Reading the interface between a nanobody and a SinR family protein

The target is a SinR family protein from a termite gut metagenome, and the sequence here may be just one domain of it. The site combines a helical face with an adjoining loop and nearby strands. The binder is a nanobody (VHH) of 122 residues.

Target sequence: MLYQIIYELKNSQKDYFAFFQALKTLGETNQFMNNAWFIFSSSSEKDIYDSLKKHLDDGDHIFVSLIEKRNNLQGWLASSSVEWLNKHR

Starting nanobody: QVQLQESGGGLVQAGGSLRLSCAASGTIGGIYLMGWYRQAPGKERELVASILGEYYINYADSVKGRFTISRDNAKNTVYLQMNSLKPEDTAVYYCAVRYGSLSSPSDYKDYWGQGTQVTVSS

Predicted starting complex, target first:
Amino acid sequence: MLYQIIYELKNSQKDYFAFFQALKTLGETNQFMNNAWFIFSSSSEKDIYDSLKKHLDDGDHIFVSLIEKRNNLQGWLASSSVEWLNKHR
Amino acid sequence: QVQLQESGGGLVQAGGSLRLSCAASGTIGGIYLMGWYRQAPGKERELVASILGEYYINYADSVKGRFTISRDNAKNTVYLQMNSLKPEDTAVYYCAVRYGSLSSPSDYKDYWGQGTQVTVSS
């Protein structure tokens, strides 16, 4: 299943290593914007959220959504991210 | 297994610039953070700037707009360009690397440089 993940990381004294380590272990990934990733994973959106949220502070934000094949998408991304997305849809 | 070689510290007048370098040698794989921490006398060590893979760059609020972290992947070297230096930037600056497994979350090791003194006179 293909997901998009959007976050805001607000603690300037935190390096967020554990968050990004967890993110890279969830499946095949592509960072398409500074705060946005595609993830291809067999996990549910709740499991993805739970795995990531535990590494965040209360003031941080995260949003996880499923990209279904039937969803209409429109965007302007780096060609490598477009290629990655097309390969996993 | 990772060895760090720091350079570029010294004495500079307020408003001046310095560039710190940290070369890492050894086997690198998985996910890794490279960065700079500093410790002033009587204070705790604090994060200055870090670069995590190609995913995330973080700056302490006190240095944003003045300091720039960058990495040369071919040389496994991280740089800290320090502009508009202030007396409060005076500290020992440490290069650090955190190296983590992608197969065992929460499994990581930290490596620290010996530190380089930065002194900013008024």

Every structure and outcome below is a computed prediction, and none has been tested at the bench. Numbering runs sequentially along each chain rather than following an antibody scheme. All mutations are in the nanobody, and each variant is built on and compared with the best design so far, which I call the reference.

The first mutation is L102P in CDR3, where the leucine only grazes target K24 and T25. With L102P, the nanobody is expected to bind about as tightly, so the reference stays. The proline makes no lasting contact. Elsewhere, nanobody L47 picks up target Q13 and nanobody R98 forms a salt bridge with target D15, while CDR3 loses its packing on T25 and a backbone hydrogen bond to Q21. These shifts may roughly cancel.

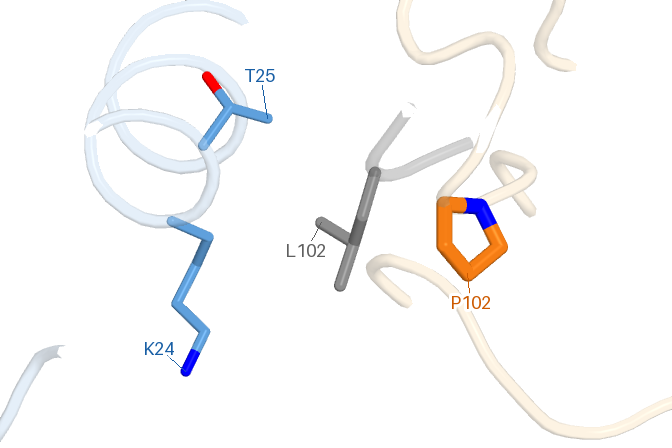
L102P beside target K24 and T25, with the old side chain gray, the new one orange and target residues blue. Each close-up shows one of several predicted models, with close polar atoms joined by dashes; the discussion ignores those that don't recur across predictions.

Next come Y56M, N58F and R98T. In CDR2, Y56 packs against target L9, Y16 and F20, and N58 hydrogen bonds to the backbone of target S12 and K14. R98, in CDR3, rests on target F17. The prediction flags this set as probably far looser than the reference, and it is dropped. No reliable pose emerges, so there are no new contacts to read. Phenylalanine cannot make asparagine's hydrogen bonds, but any of the three mutations could be responsible.

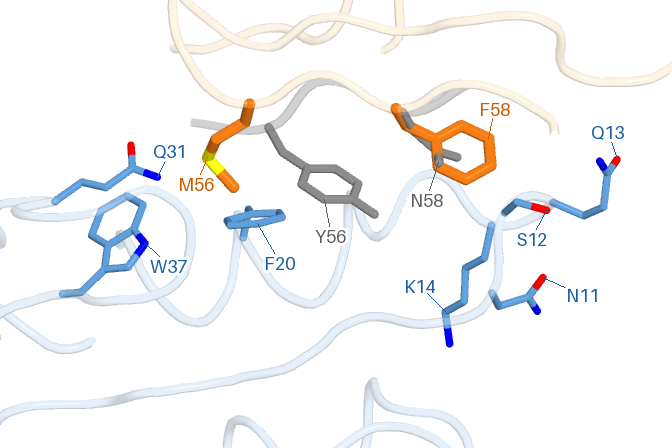
Y56M and N58F laid onto the earlier pose, with target residues including S12, K14 and F20.

Y56N changes only the tyrosine lying against target L9, Y16 and F20. Applied to the reference, it is predicted to disfavor binding strongly and is not kept. The nanobody cannot be placed with confidence. A small polar amide probably cannot cover the hydrophobic patch that the ring fills, and this time the loss belongs to one position.

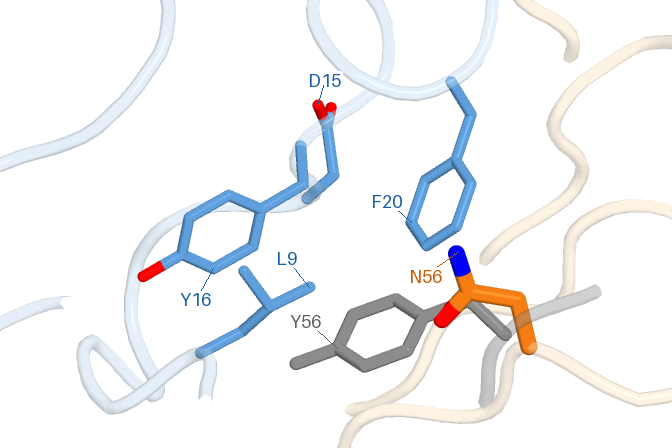
Y56N laid onto the earlier pose, near target L9, Y16 and F20.

Another variant combines E54P, Y55F and P105A. In CDR2, E54 brushes target Q31, while Y55 packs on target F20, K24 and W37 and has a backbone hydrogen bond with Q31. P105, in CDR3, sits on target T25. In simulations of the complex, this variant is predicted to bind less favorably, and the reference stands. Its pose is uncertain. Proline might distort CDR2, or the tyrosine hydroxyl might matter, but the effects cannot be separated.

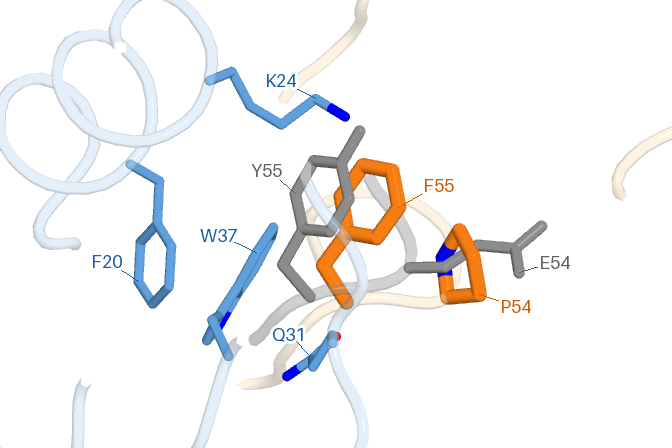
Y55F and E54P laid onto the earlier pose, with target F20, K24, Q31 and W37.

Y32F, L33G and R98H all involve neighbors of target F17. In CDR1, Y32 barely reaches it and L33 packs on both it and target D15, while R98 leans on it from CDR3. Taken as a set, they may well make the modelled binding much weaker, and they are discarded. No dependable pose is found. Glycine removes the side chain at 33 entirely, which plausibly leaves F17 poorly covered, though the other mutations may contribute.

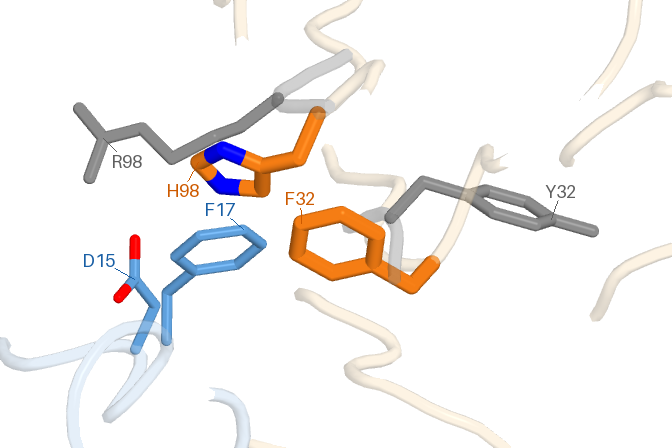
Y32F and R98H laid onto the earlier pose, near target D15 and F17.

L52V, Y55N and N58P all fall in CDR2. L52 packs on target F17 and F20, Y55 on target F20, K24 and W37, and N58 bonds to the target's loop backbone. This combination is predicted to impair binding severely and is set aside. With no trustworthy pose, I can only infer that shrinking two packing residues while removing a hydrogen-bonding amide takes too much away.

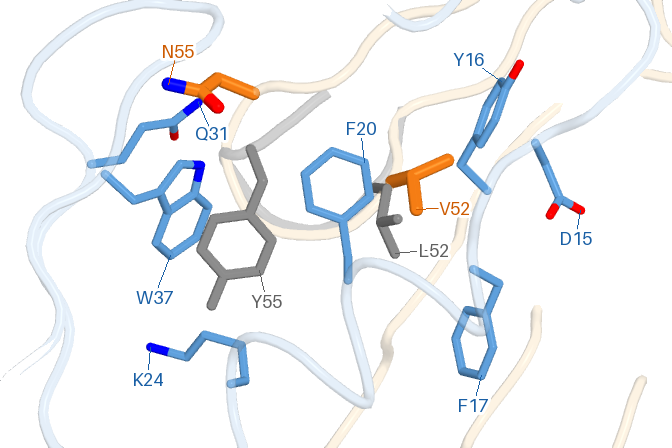
Y55N and L52V laid onto the earlier pose, with target residues including F17, F20, K24 and W37.

Y56F comes with Y99R and G100L. Y56 covers target L9, Y16 and F20, whereas CDR3 residues Y99 and G100 skim target F17, with G100 also near Q21. With these mutations, the nanobody is expected to bind far less tightly, so none is kept. The pose is again unresolved. It is tempting to blame the missing hydroxyl at 56, but a new charge at 99 or added bulk at 100 could equally be the cause.

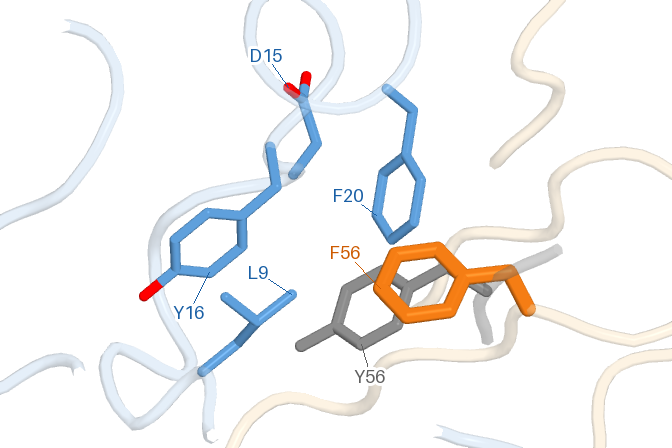
Y56F laid onto the earlier pose, near target L9, Y16 and F20.

Y32G removes a CDR1 ring that has only slight contact with target F17. Its computed binding is probably looser than that of the reference, and it is dropped. No convincing pose is predicted, and such a light contact does not explain the loss. The tyrosine may support the shape of CDR1, which glycine would make more flexible.

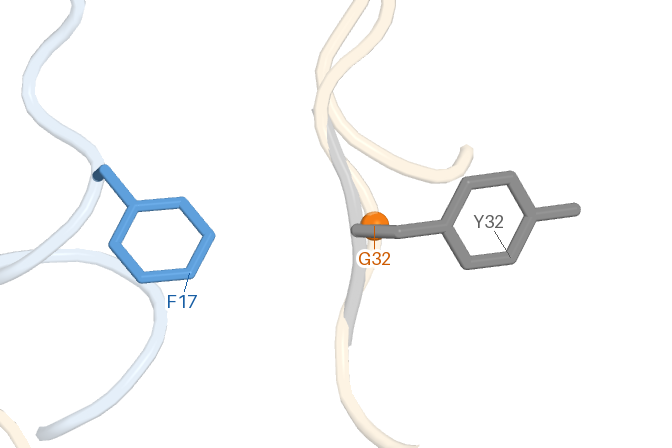
Y32G beside target F17.

L52I swaps the CDR2 leucine on target F17 and F20 for its isomer. Applied to the reference, it is predicted to favor binding strongly, and it becomes the new reference. Isoleucine packs on the same phenylalanines, while nanobody L47 gains packing on target D15 and nanobody Y55 on target Q31. Branching closer to the backbone may fit the rings better and settle the neighboring residues. The contact changes look modest for so large a gain.

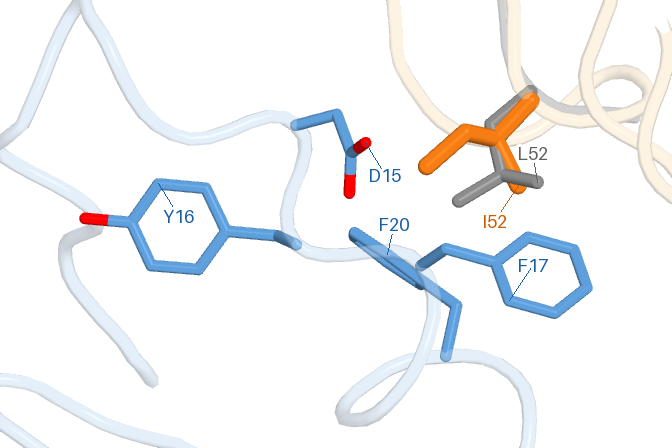
L52I with target D15, Y16, F17 and F20.

S50E, S103I and S106T replace serines at the margins: S50 in CDR2 grazes target D15, and S103 and S106 in CDR3 graze target T25 and Q21, respectively. In simulations, this variant is predicted to bind far less favorably, so the L52I design stays. The nanobody adopts another pose, with E50 hydrogen bonding to target S80, I103 on target Q74, and T106 making no steady contact. One possible cause is that glutamate at 50 would be repelled by D15 in the original pose.

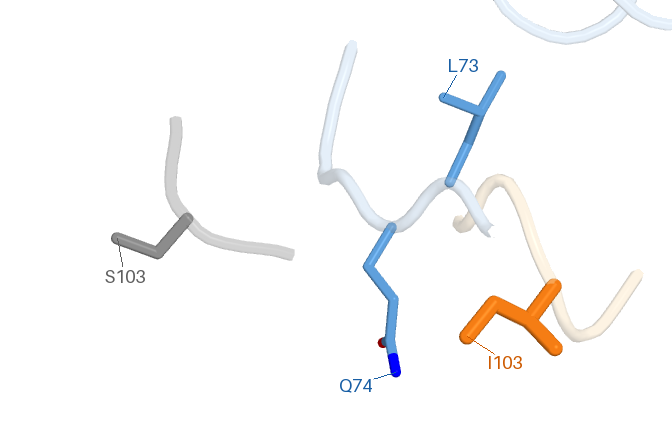
S103I, with the old binder laid onto the new pose, near target L73 and Q74.

S101L, P105A and D107P are all in CDR3. S101 and D107 have backbone hydrogen bonds with target Q21, and P105 packs on target T25. Together they may well weaken the predicted binding, and they are not adopted. L101 keeps its backbone bond, but A105 and P107 have no stable contact. Proline lacks a backbone NH and restricts the loop, which could account for the lost bond at 107.

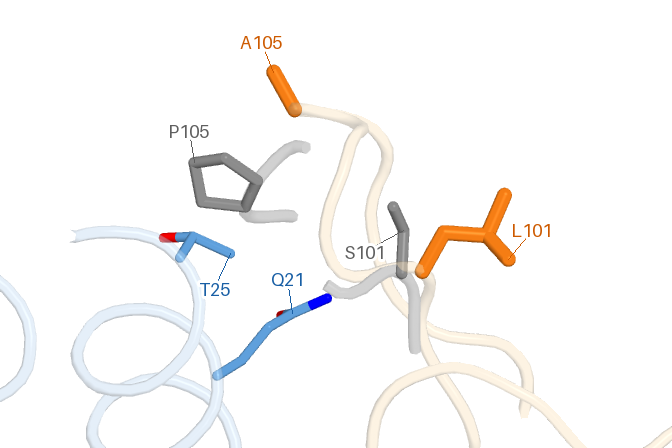
S101L and P105A near target Q21 and T25.

Next are L33F, P105A and Y108S. L33 packs on target D15 and F17, P105 on target T25, and CDR3's Y108 on F17. This set is predicted to improve binding, and all three mutations enter the reference. F33 keeps the leucine's partners, while A105 only brushes target Q21 and S108 only brushes F17. Nanobody L47 gains packing and a backbone hydrogen bond with target Q13, although hydrogen bonds from nanobody Y37, N58 and D61 to the target loop disappear. An aromatic ring at 33 may suit F17 well, but no variant isolates it.

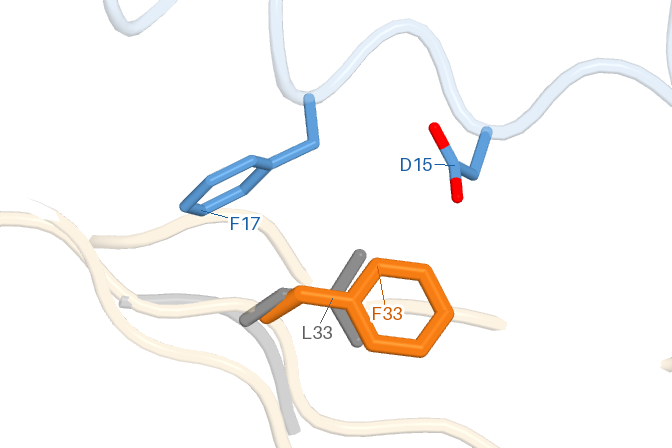
L33F beside target D15 and F17.

I31T, Y55Q and S108T follow. I31, in CDR1, packs on target F17, F20 and Q21. Y55 now lies against target F20, K24, Q31 and W37, with hydrogen bonds to K24 and Q31, and S108 skims F17. With these mutations, the nanobody is expected to bind much less tightly, and the reference is unchanged. The pose shifts: T31 loses steady contact, T108 grazes target W76, and Q55 keeps F20 and bonds to K24 but leaves Q31 and W37. Smaller, more polar residues at 31 and 55 probably suit this aromatic surface poorly.

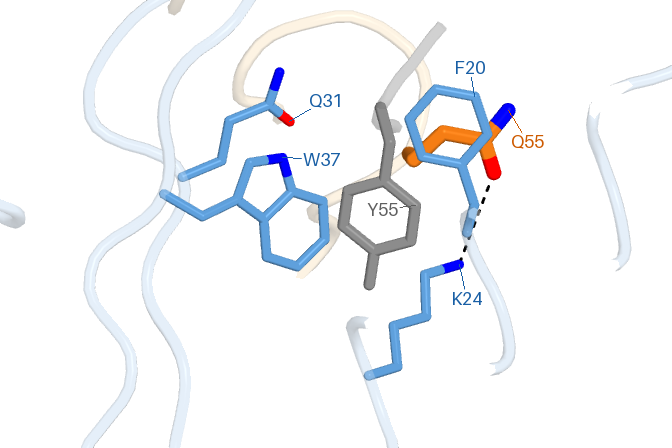
Y55Q with target F20, K24, Q31 and W37.

Y59L changes a CDR2 residue that just reaches target S12. It is probably indistinguishable from the reference in predicted binding and is not carried forward. Leucine makes the same faint contact, which suggests the interface asks little of this side chain.

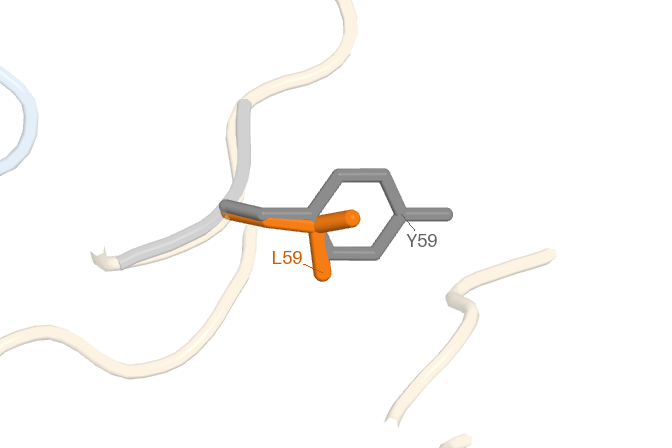
Y59L, with no target residue close enough to be drawn.

Y59L then appears alongside I31L and G53D. I31 packs on target F17, F20 and Q21, G53 in CDR2 has no regular target contact, and Y59 skims target S12. Applied to the reference, the set is predicted to favor binding, and all three are kept. L31 retains the same partners, D53 makes no steady contact, and L59 remains marginal. Hydrogen bonds form again from nanobody Y37 to target D15, N58 to target K14, and D61 to target S12. Since Y59L alone is neutral, I31L or G53D more likely drives the gain, perhaps by subtly reseating the loops.

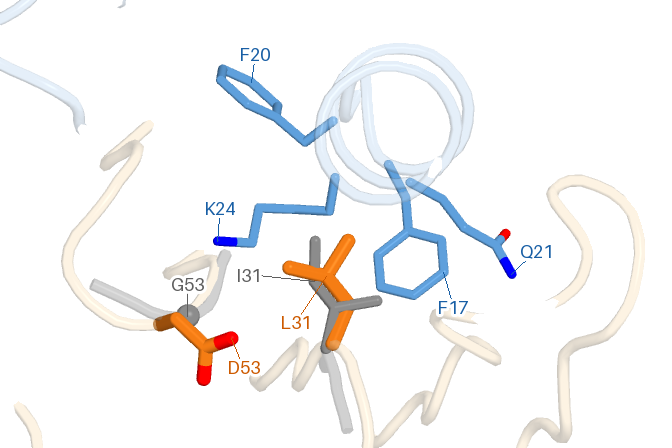
I31L and G53D near target F17, F20, Q21 and K24.

F33P, Y99E and A105P touch CDR1 and CDR3. F33 packs on target D15 and F17, Y99 grazes F17, and A105 now rests on target A22. In simulations, this variant is predicted to bind far less favorably and is rejected. The nanobody shifts to a different pose, with P33 on target A78, E99 hydrogen bonding to target W76 and S79, and P105 out of steady contact. Losing the ring over F17 is a plausible cause, though not an isolated one.

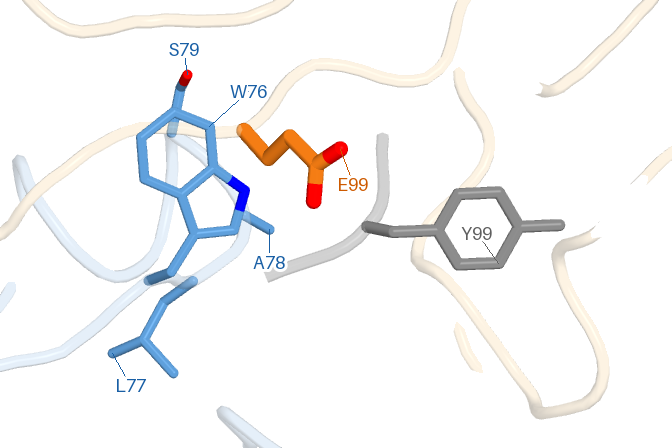
Y99E, with the old binder laid onto the new pose, near target W76, L77, A78 and S79.

Y56I is combined with S104K and A105N. Y56 covers target L9, Y16 and F20, S104 in CDR3 has a backbone hydrogen bond with target Q21, and A105 sits on target A22. Taken together, they may well make the modelled binding much looser, so the reference stays. I56 packs on target F20 and W37 but gives up L9 and Y16, and neither K104 nor N105 holds a contact. Nanobody D53 gains a salt bridge with target K24, while nanobody Y55 loses F20 and K24. The new charge pair apparently cannot make up for the lost packing.

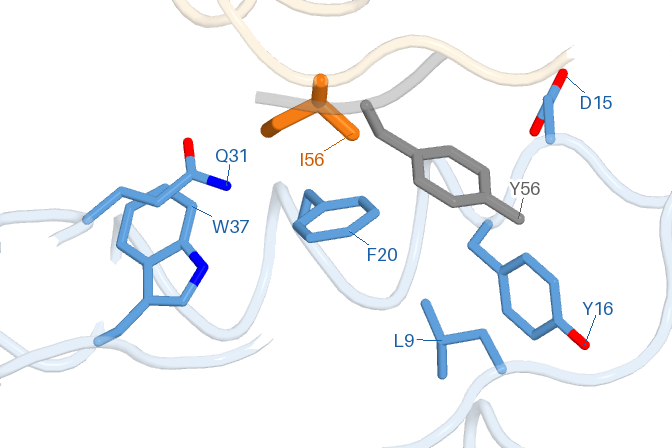
Y56I with target residues including L9, Y16, F20 and W37.

The best design overall carries I31L, L33F, L52I, G53D, Y59L, P105A and Y108S. It is predicted to bind far better than the starting nanobody, with a confidently modelled interface.

Final nanobody: QVQLQESGGGLVQAGGSLRLSCAASGTIGGLYFMGWYRQAPGKERELVASIIDEYYINLADSVKGRFTISRDNAKNTVYLQMNSLKPEDTAVYYCAVRYGSLSSASDSKDYWGQGTQVTVSS

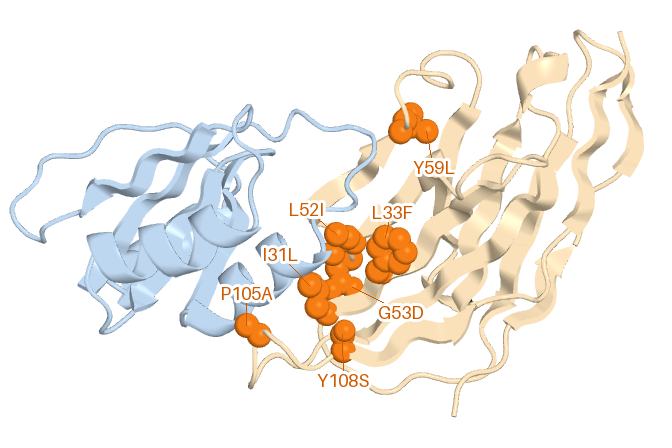
The whole final complex, with the target pale blue, the binder pale orange and side chains that differ from the start as orange spheres.

For this target, the predictions favor hydrophobic cover around its F17 and F20, supplied by nanobody L31, F33 and I52. Isoleucine at 52 is the clearest individual gain. They also favor keeping the nanobody's tyrosines at 55, against target F20, K24, Q31 and W37, and at 56, against target L9, Y16 and F20. Every variant replacing either fares worse, although only Y56N is tested alone.

Around that core, the favored design offers polar partners to the target loop: nanobody N58 and D61 for S12, N58 for K14, the L47 backbone bond for Q13, and Y37 and R98 for D15. CDR3 meets target Q21 through backbone hydrogen bonds at 101, 104 and 107, while positions 59 and 102 appear tolerant. The predictions argue against glycine at 32 and asparagine at 56. More tentatively, since the evidence comes from combined mutations, they discourage small or polar residues at 31, 33 and 55, an acid at 50 near target D15, and proline at 107.